Editing a nanobody against a DUF1559 domain-containing protein

The starting design is a 121-residue nanobody (VHH) with no reliably predicted position on its target, a DUF1559 domain-containing protein from Gammaproteobacteria. All structures and binding changes described here are computed, and none has been measured.

Target sequence: MAKATGLCACDLDSQNERFAGTGGVSVNNRQAGFAPAYLNTATGQIVVSRFADGSPAPLHVLDGLPGDWVAARGDDGCVSAALPSVMAGFTRKGVFYTRADAARALSASDAGTEDWSSDPD

Starting design: QVQLQESGGGLEQPGGSLRLSCATSGVISSITSTGWYRQAPGKQRELVATFFSTGITLYADFVEGRFTISRDNAKNTVYLQMNGLRPEDTAVYYCHAGVLSPDGSSNDVYWGQGTQVTVSS

In silico complex, binder last:
Amino acid sequence: MAKATGLCACDLDSQNERFAGTGGVSVNNRQAGFAPAYLNTATGQIVVSRFADGSPAPLHVLDGLPGDWVAARGDDGCVSAALPSVMAGFTRKGVFYTRADAARALSASDAGTEDWSSDPD
Amino acid sequence: QVQLQESGGGLEQPGGSLRLSCATSGVISSITSTGWYRQAPGKQRELVATFFSTGITLYADFVEGRFTISRDNAKNTVYLQMNGLRPEDTAVYYCHAGVLSPDGSSNDVYWGQGTQVTVSS
Repeated sequence: MAKATGLCACDLDSQNERFAGTGGVSVNNRQAGFAPAYLNTATGQIVVSRFADGSPAPLHVLDGLPGDWVAARGDDGCVSAALPSVMAGFTRKGVFYTRADAARALSASDAGTEDWSSDPD
Repeated sequence: QVQLQESGGGLEQPGGSLRLSCATSGVISSITSTGWYRQAPGKQRELVATFFSTGITLYADFVEGRFTISRDNAKNTVYLQMNGLRPEDTAVYYCHAGVLSPDGSSNDVYWGQGTQVTVSS
């Protein structure tokens, strides 16, 4: 039972550290249209990160995961671990990106990127 | 609705190769991912590889360079090239497709009928 746990908050913190300064963290990719999301590799389903109240979260949080994606909860009912099949990443236009994929996508975009806030003439 | 048709399964020896095909039809403009899952007898279905409409790919860790997913846009077909086959690769391989929800917050997943891959010495 203890070895069946997947992502915990500590894992998410470690991932944020590993990808700090790249497009693989929410703070650096939101302007490019990425939203924090999870993929369940057992089913292929993708959901965006949400707070417990169901509102979209700007970063990876566990409390809004579907109940059947949860491996463990603390005594207060908060999600302490997701299933091992659950992977943190991002979605953009319905496509799932791992953190590395998002980092790479922004790195390639930055090579020739300028502000696209409006149609350039 | 999306329709998926797998082909290319069969019997192979360890170290051999197979190429699986998945042709997609129906409302294909809404598909954001196509890929492969497998299920061995007595085991849970697991991700093998996914090809996203942007060209980004995701592989399960056990693939480790042995399998390659690719797409032929003219034929609306996704391929899984399987090299270095091992007996533990024996399974029914299912094509799957993900279809974007309107708000991009989740996906619907569709499955093919499956194609048997058997690797035996």

Residues are numbered sequentially along each chain, without an antibody numbering scheme. Every edit is made in the binder, on the running best, which at first is the starting design.

Round 1. The F52L variant is predicted to bind less tightly than the running best. The edit replaces an aromatic ring in CDR2 with a smaller, branched side chain. Neither version has a dependable pose, so the loss cannot be traced to a contact.

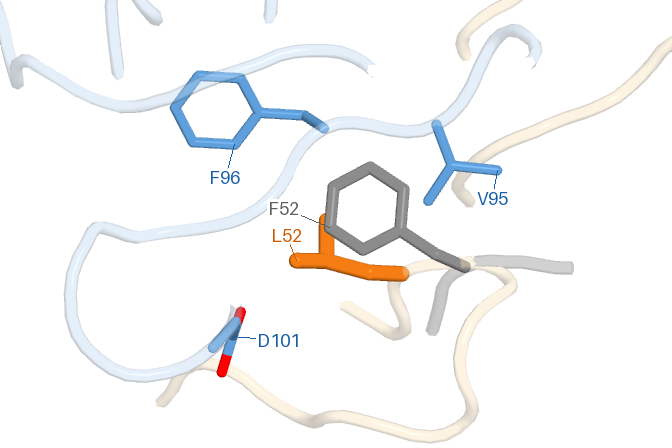
Close-up of F52L near target V95, F96 and D101, with the old side chain gray, the new one orange and target residues blue. Each close-up shows one of several predicted models, with close polar atoms joined by dashes; the text counts only contacts that most of the models share.

Round 2. F52V is predicted to make a worse binder than the running best. Valine is smaller still, and the pose remains uncertain. Together with leucine, it suggests that position 52 benefits from bulk or an aromatic surface.

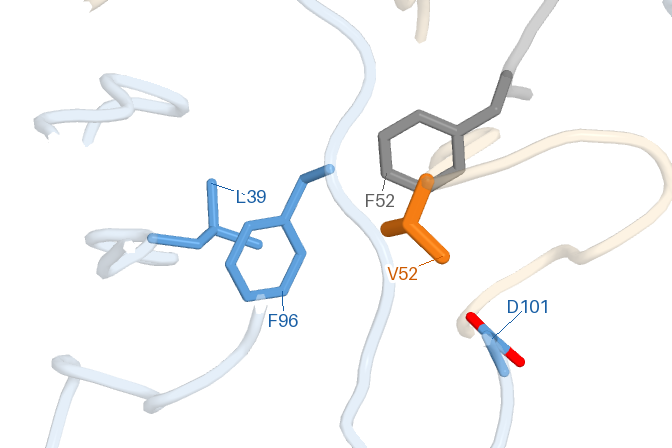
F52V near target L39, F96 and D101, with the old binder laid onto the new pose.

Round 3. With S106G+N107L, the binder is expected to underperform the running best. Two polar CDR3 side chains give way to a flexible glycine and a hydrophobic leucine. No trustworthy pose emerges, and the two effects cannot be separated.

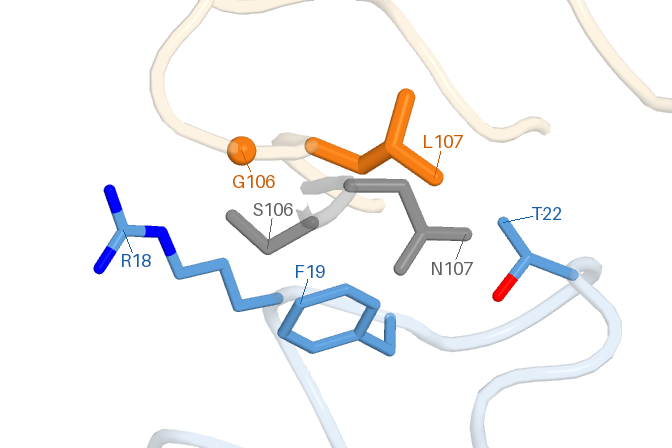
S106G+N107L near target R18, F19 and T22, with the old binder laid onto the new pose.

Round 4. The predicted effect of F52L+S101P is a reduction in binding. Proline restricts the CDR3 backbone, but it neither settles the pose nor makes up for the leucine, already unfavorable alone.

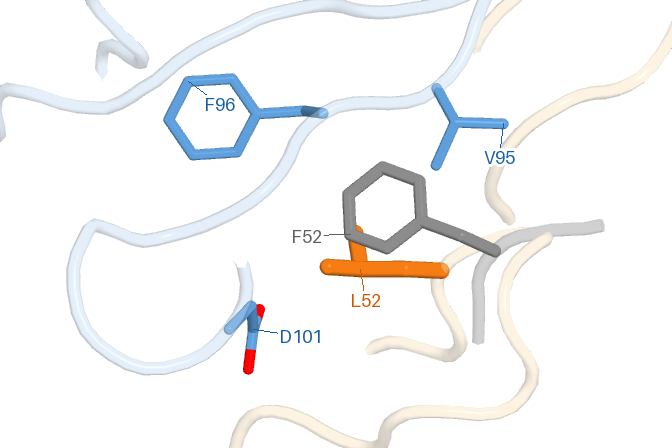
F52L near target V95, F96 and D101.

Round 5. T32Y+I56L likely gives a poorer modelled interface than the running best. CDR1 gains a large ring, while a CDR2 side chain keeps its size and changes its branching. With placement still unresolved, either edit could be responsible.

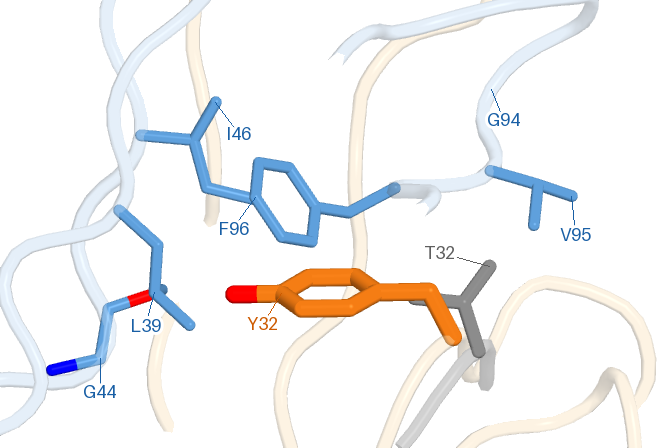
T32Y near target L39, I46 and G94 to F96, with the old binder laid onto the new pose.

Round 6. In the modelled complex, the T32D+N107Y variant binds less favorably than the running best. It adds a negative charge to CDR1 and a ring to CDR3. There are no reliable contacts to explain the decline.

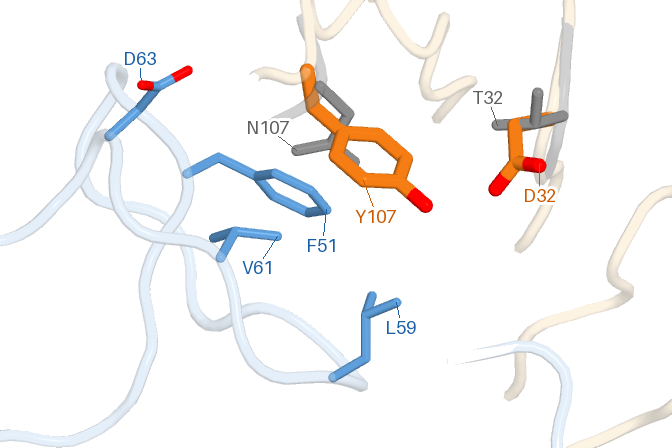
T32D+N107Y near target F51, L59, V61 and D63, with the old binder laid onto the new pose.

Round 7. The S33N+S105D variant is predicted to bind about as tightly as the running best. An amide in CDR1 and a short acidic side chain in CDR3 leave the pose undetermined, and the pair is not kept.

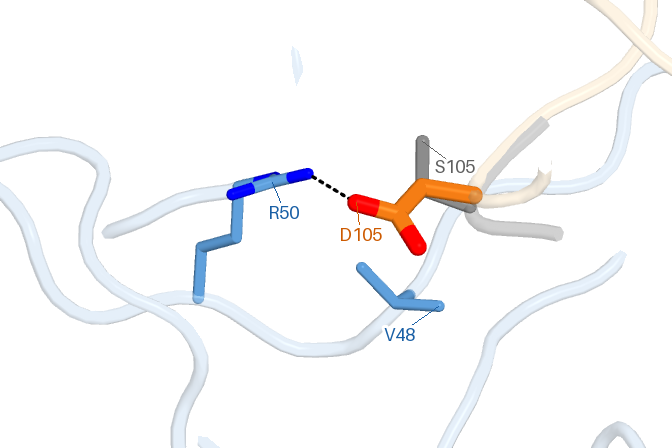
S105D near target V48 and R50.

Round 8. N107Q is predicted to make a worse binder than the running best. Glutamine keeps the amide but holds it one carbon farther out. The pose is unreliable, but this lone edit suggests that length matters at this CDR3 position.

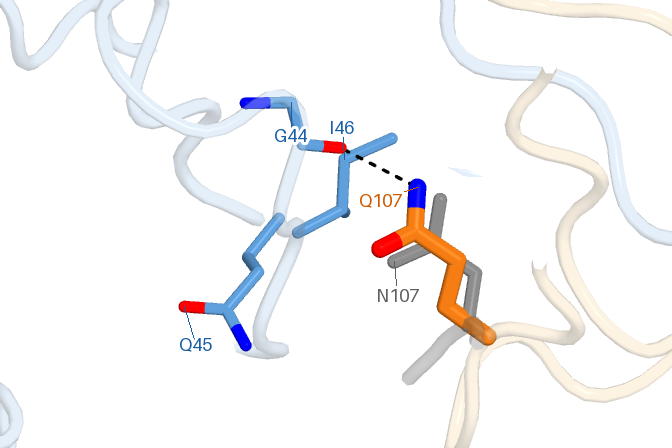
N107Q near target G44, Q45 and I46.

Round 9. With S106I+N107S, the binder is expected to fall short of the running best. Position 106 becomes hydrophobic and position 107 shorter, again without a settled pose. Every losing CDR3 pair at these two positions has removed N107, which hints at its value.

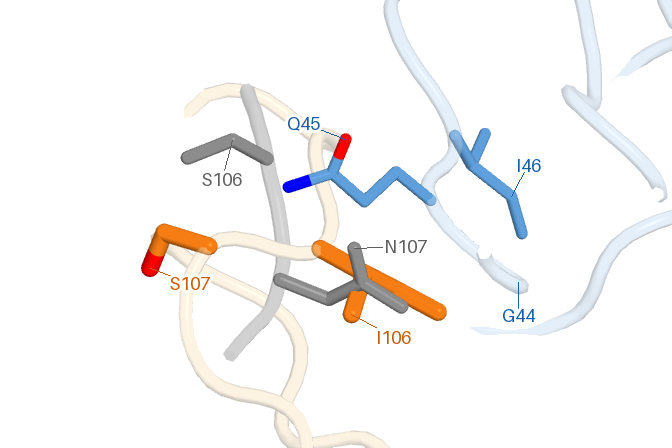
S106I+N107S near target G44, Q45 and I46, with the old binder laid onto the new pose.

Round 10. The predicted effect of S106V is neutral. The binder now has a defined pose, with its valine against target I46 and V47. That hydrophobic contact brings no clear gain, so the starting design remains the running best.

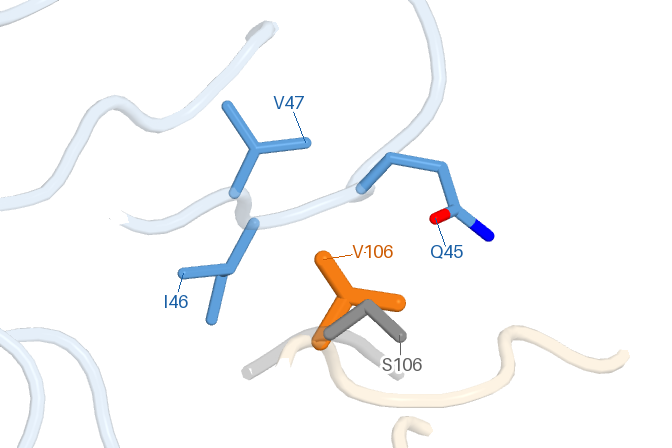
S106V near target Q45, I46 and V47.

Round 11. S105Q likely gives a better modelled interface than the running best. Where the serine version had no settled pose, binder Q105 rests against target V48, makes a backbone-to-backbone hydrogen bond with it, and hydrogen-bonds to target R50. The longer polar side chain plausibly provides the reach to that loop arginine. S105Q is carried forward.

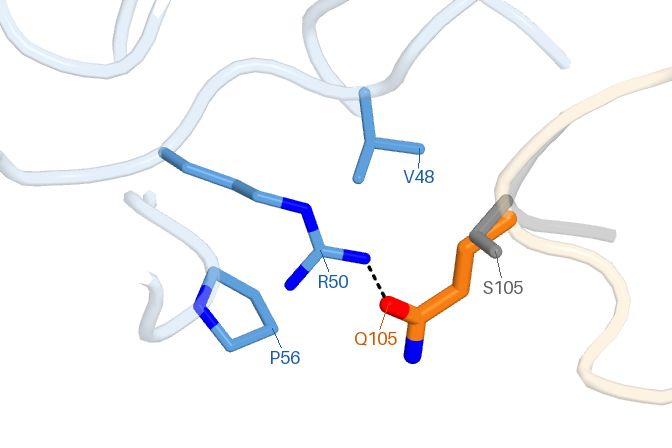
S105Q near target V48, R50 and P56.

Round 12. In the modelled complex, the F52W+T57I variant binds far more favorably than the running best. Binder F52 lay against target V95 and F96, and W52 keeps both while adding target I46. The larger ring system seems suited to spanning these hydrophobic strand residues, consistent with the losses for leucine and valine. CDR2 position 57 has no lasting target contact before or after, so tryptophan is the likelier cause, though it is not tested alone. Both edits are kept, despite binder Q105 losing its backbone bond to target V48.

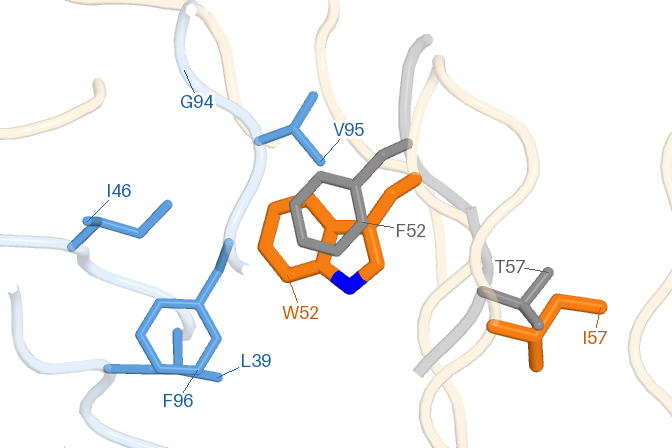
F52W+T57I near target L39, I46, G94, V95 and F96.

Round 13. The Q105E+V109T variant is predicted to bind more tightly than the running best. Binder Q105 had come to only graze target I46 to V48 and R50, whereas E105 forms a salt bridge with R50. Glutamate keeps glutamine's reach and adds a complementary charge; the shorter aspartate of round 7, alongside S33N, brought no gain. In CDR3, V109 lay against target G44 and Q45, while T109 only brushes T43 to Q45, and binder Y37 loses its contact with target T43. The salt bridge is the apparent benefit, but the edits are not separated. Both are carried forward.

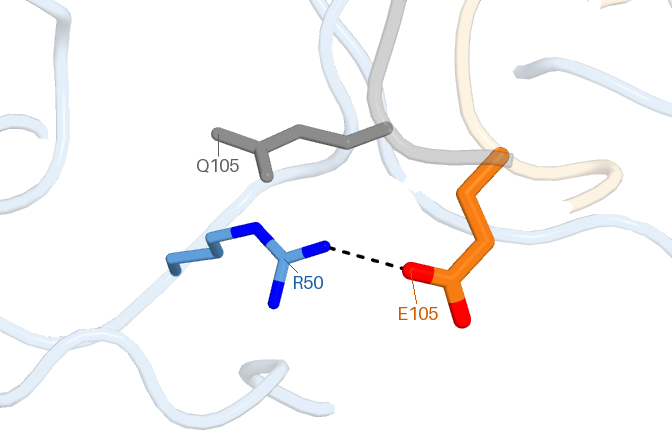
Q105E near target R50.

Round 14. T32M+I56Y is predicted to make a far worse binder than the running best. Binder T32 sat against target G94 and hydrogen-bonded to its backbone, while M32 only skims K93 and G94. Binder I56 leaned on target Y97, while Y56 instead meets V95 and D101, hydrogen-bonding to the latter. Binder E105 regains contact and a backbone bond with target V48, but framework Y37 loses its bond to the target G44 backbone. The new contacts apparently cannot replace the lost ones, and neither edit can be blamed alone.

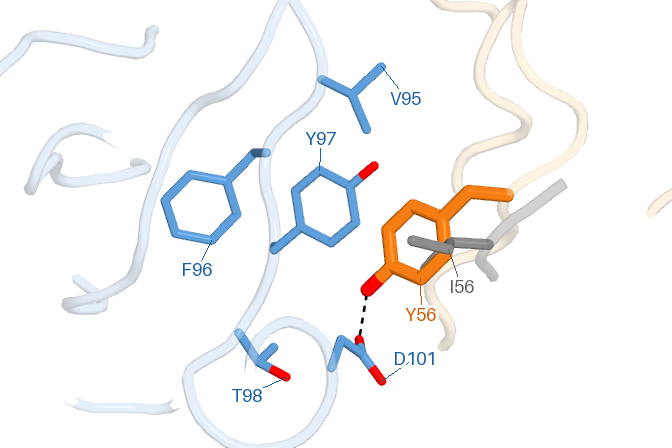
I56Y near target V95 to T98 and D101.

Round 15. With T32K, the binder is expected to track the running best closely. Lysine stays against target G94 and exchanges threonine's backbone hydrogen bond for a salt bridge with target D121. The trade appears even, so that hydrogen bond is not indispensable. T32 stays.

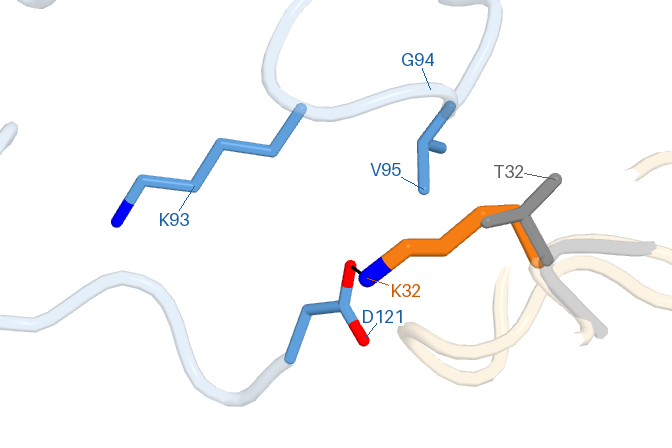
T32K near target K93, G94, V95 and D121.

Round 16. The predicted effect of S106F is a large reduction in binding. Serine and phenylalanine both make only glancing contact with target I46, and neighboring binder N107 no longer rests against target Q45. The ring may disturb the loop without finding a surface of its own, although these contacts only partly explain so large a drop. The edit is not kept.

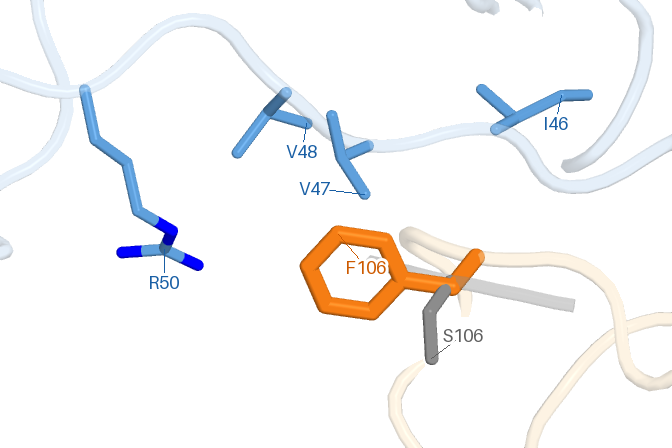
S106F near target I46, V47, V48 and R50.

The overall best is the design from round 13, which differs from the start by F52W+T57I+S105E+V109T. It is predicted to bind far better than the starting design, with a confidently modelled interface.

Final design: QVQLQESGGGLEQPGGSLRLSCATSGVISSITSTGWYRQAPGKQRELVATFWSTGIILYADFVEGRFTISRDNAKNTVYLQMNGLRPEDTAVYYCHAGVLSPDGESNDTYWGQGTQVTVSS

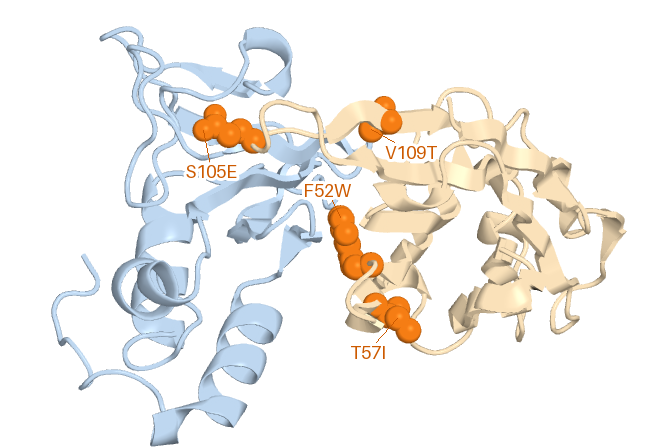
The whole final complex, with the target pale blue, the binder pale orange and side chains that differ from the start as orange spheres.

For this target, the predictions favor a large aromatic side chain at binder position 52, covering target I46, V95 and F96. Around it, binder T54 meets target V95, I56 meets Y97, and T32 and L100 meet G94. Position 32 works with either threonine or lysine.

In CDR3, they favor a long polar side chain at 105, with glutamate pairing with target R50 in the best design. They also favor asparagine at 107, which hydrogen-bonds to the backbone of target G44 and I46 and lies against Q45 and I46. The framework contributes too, though it is never edited: binder Y37, Q44, L47 and W111 cover target T41 to G44, with Y37 and L47 hydrogen-bonding to the target backbone.

The predictions argue against smaller aliphatic side chains at binder position 52, a bulky ring at 106, and the T32M+I56Y combination. Replacing N107 also looks unfavorable, though that evidence comes from uncertain poses and mostly paired edits.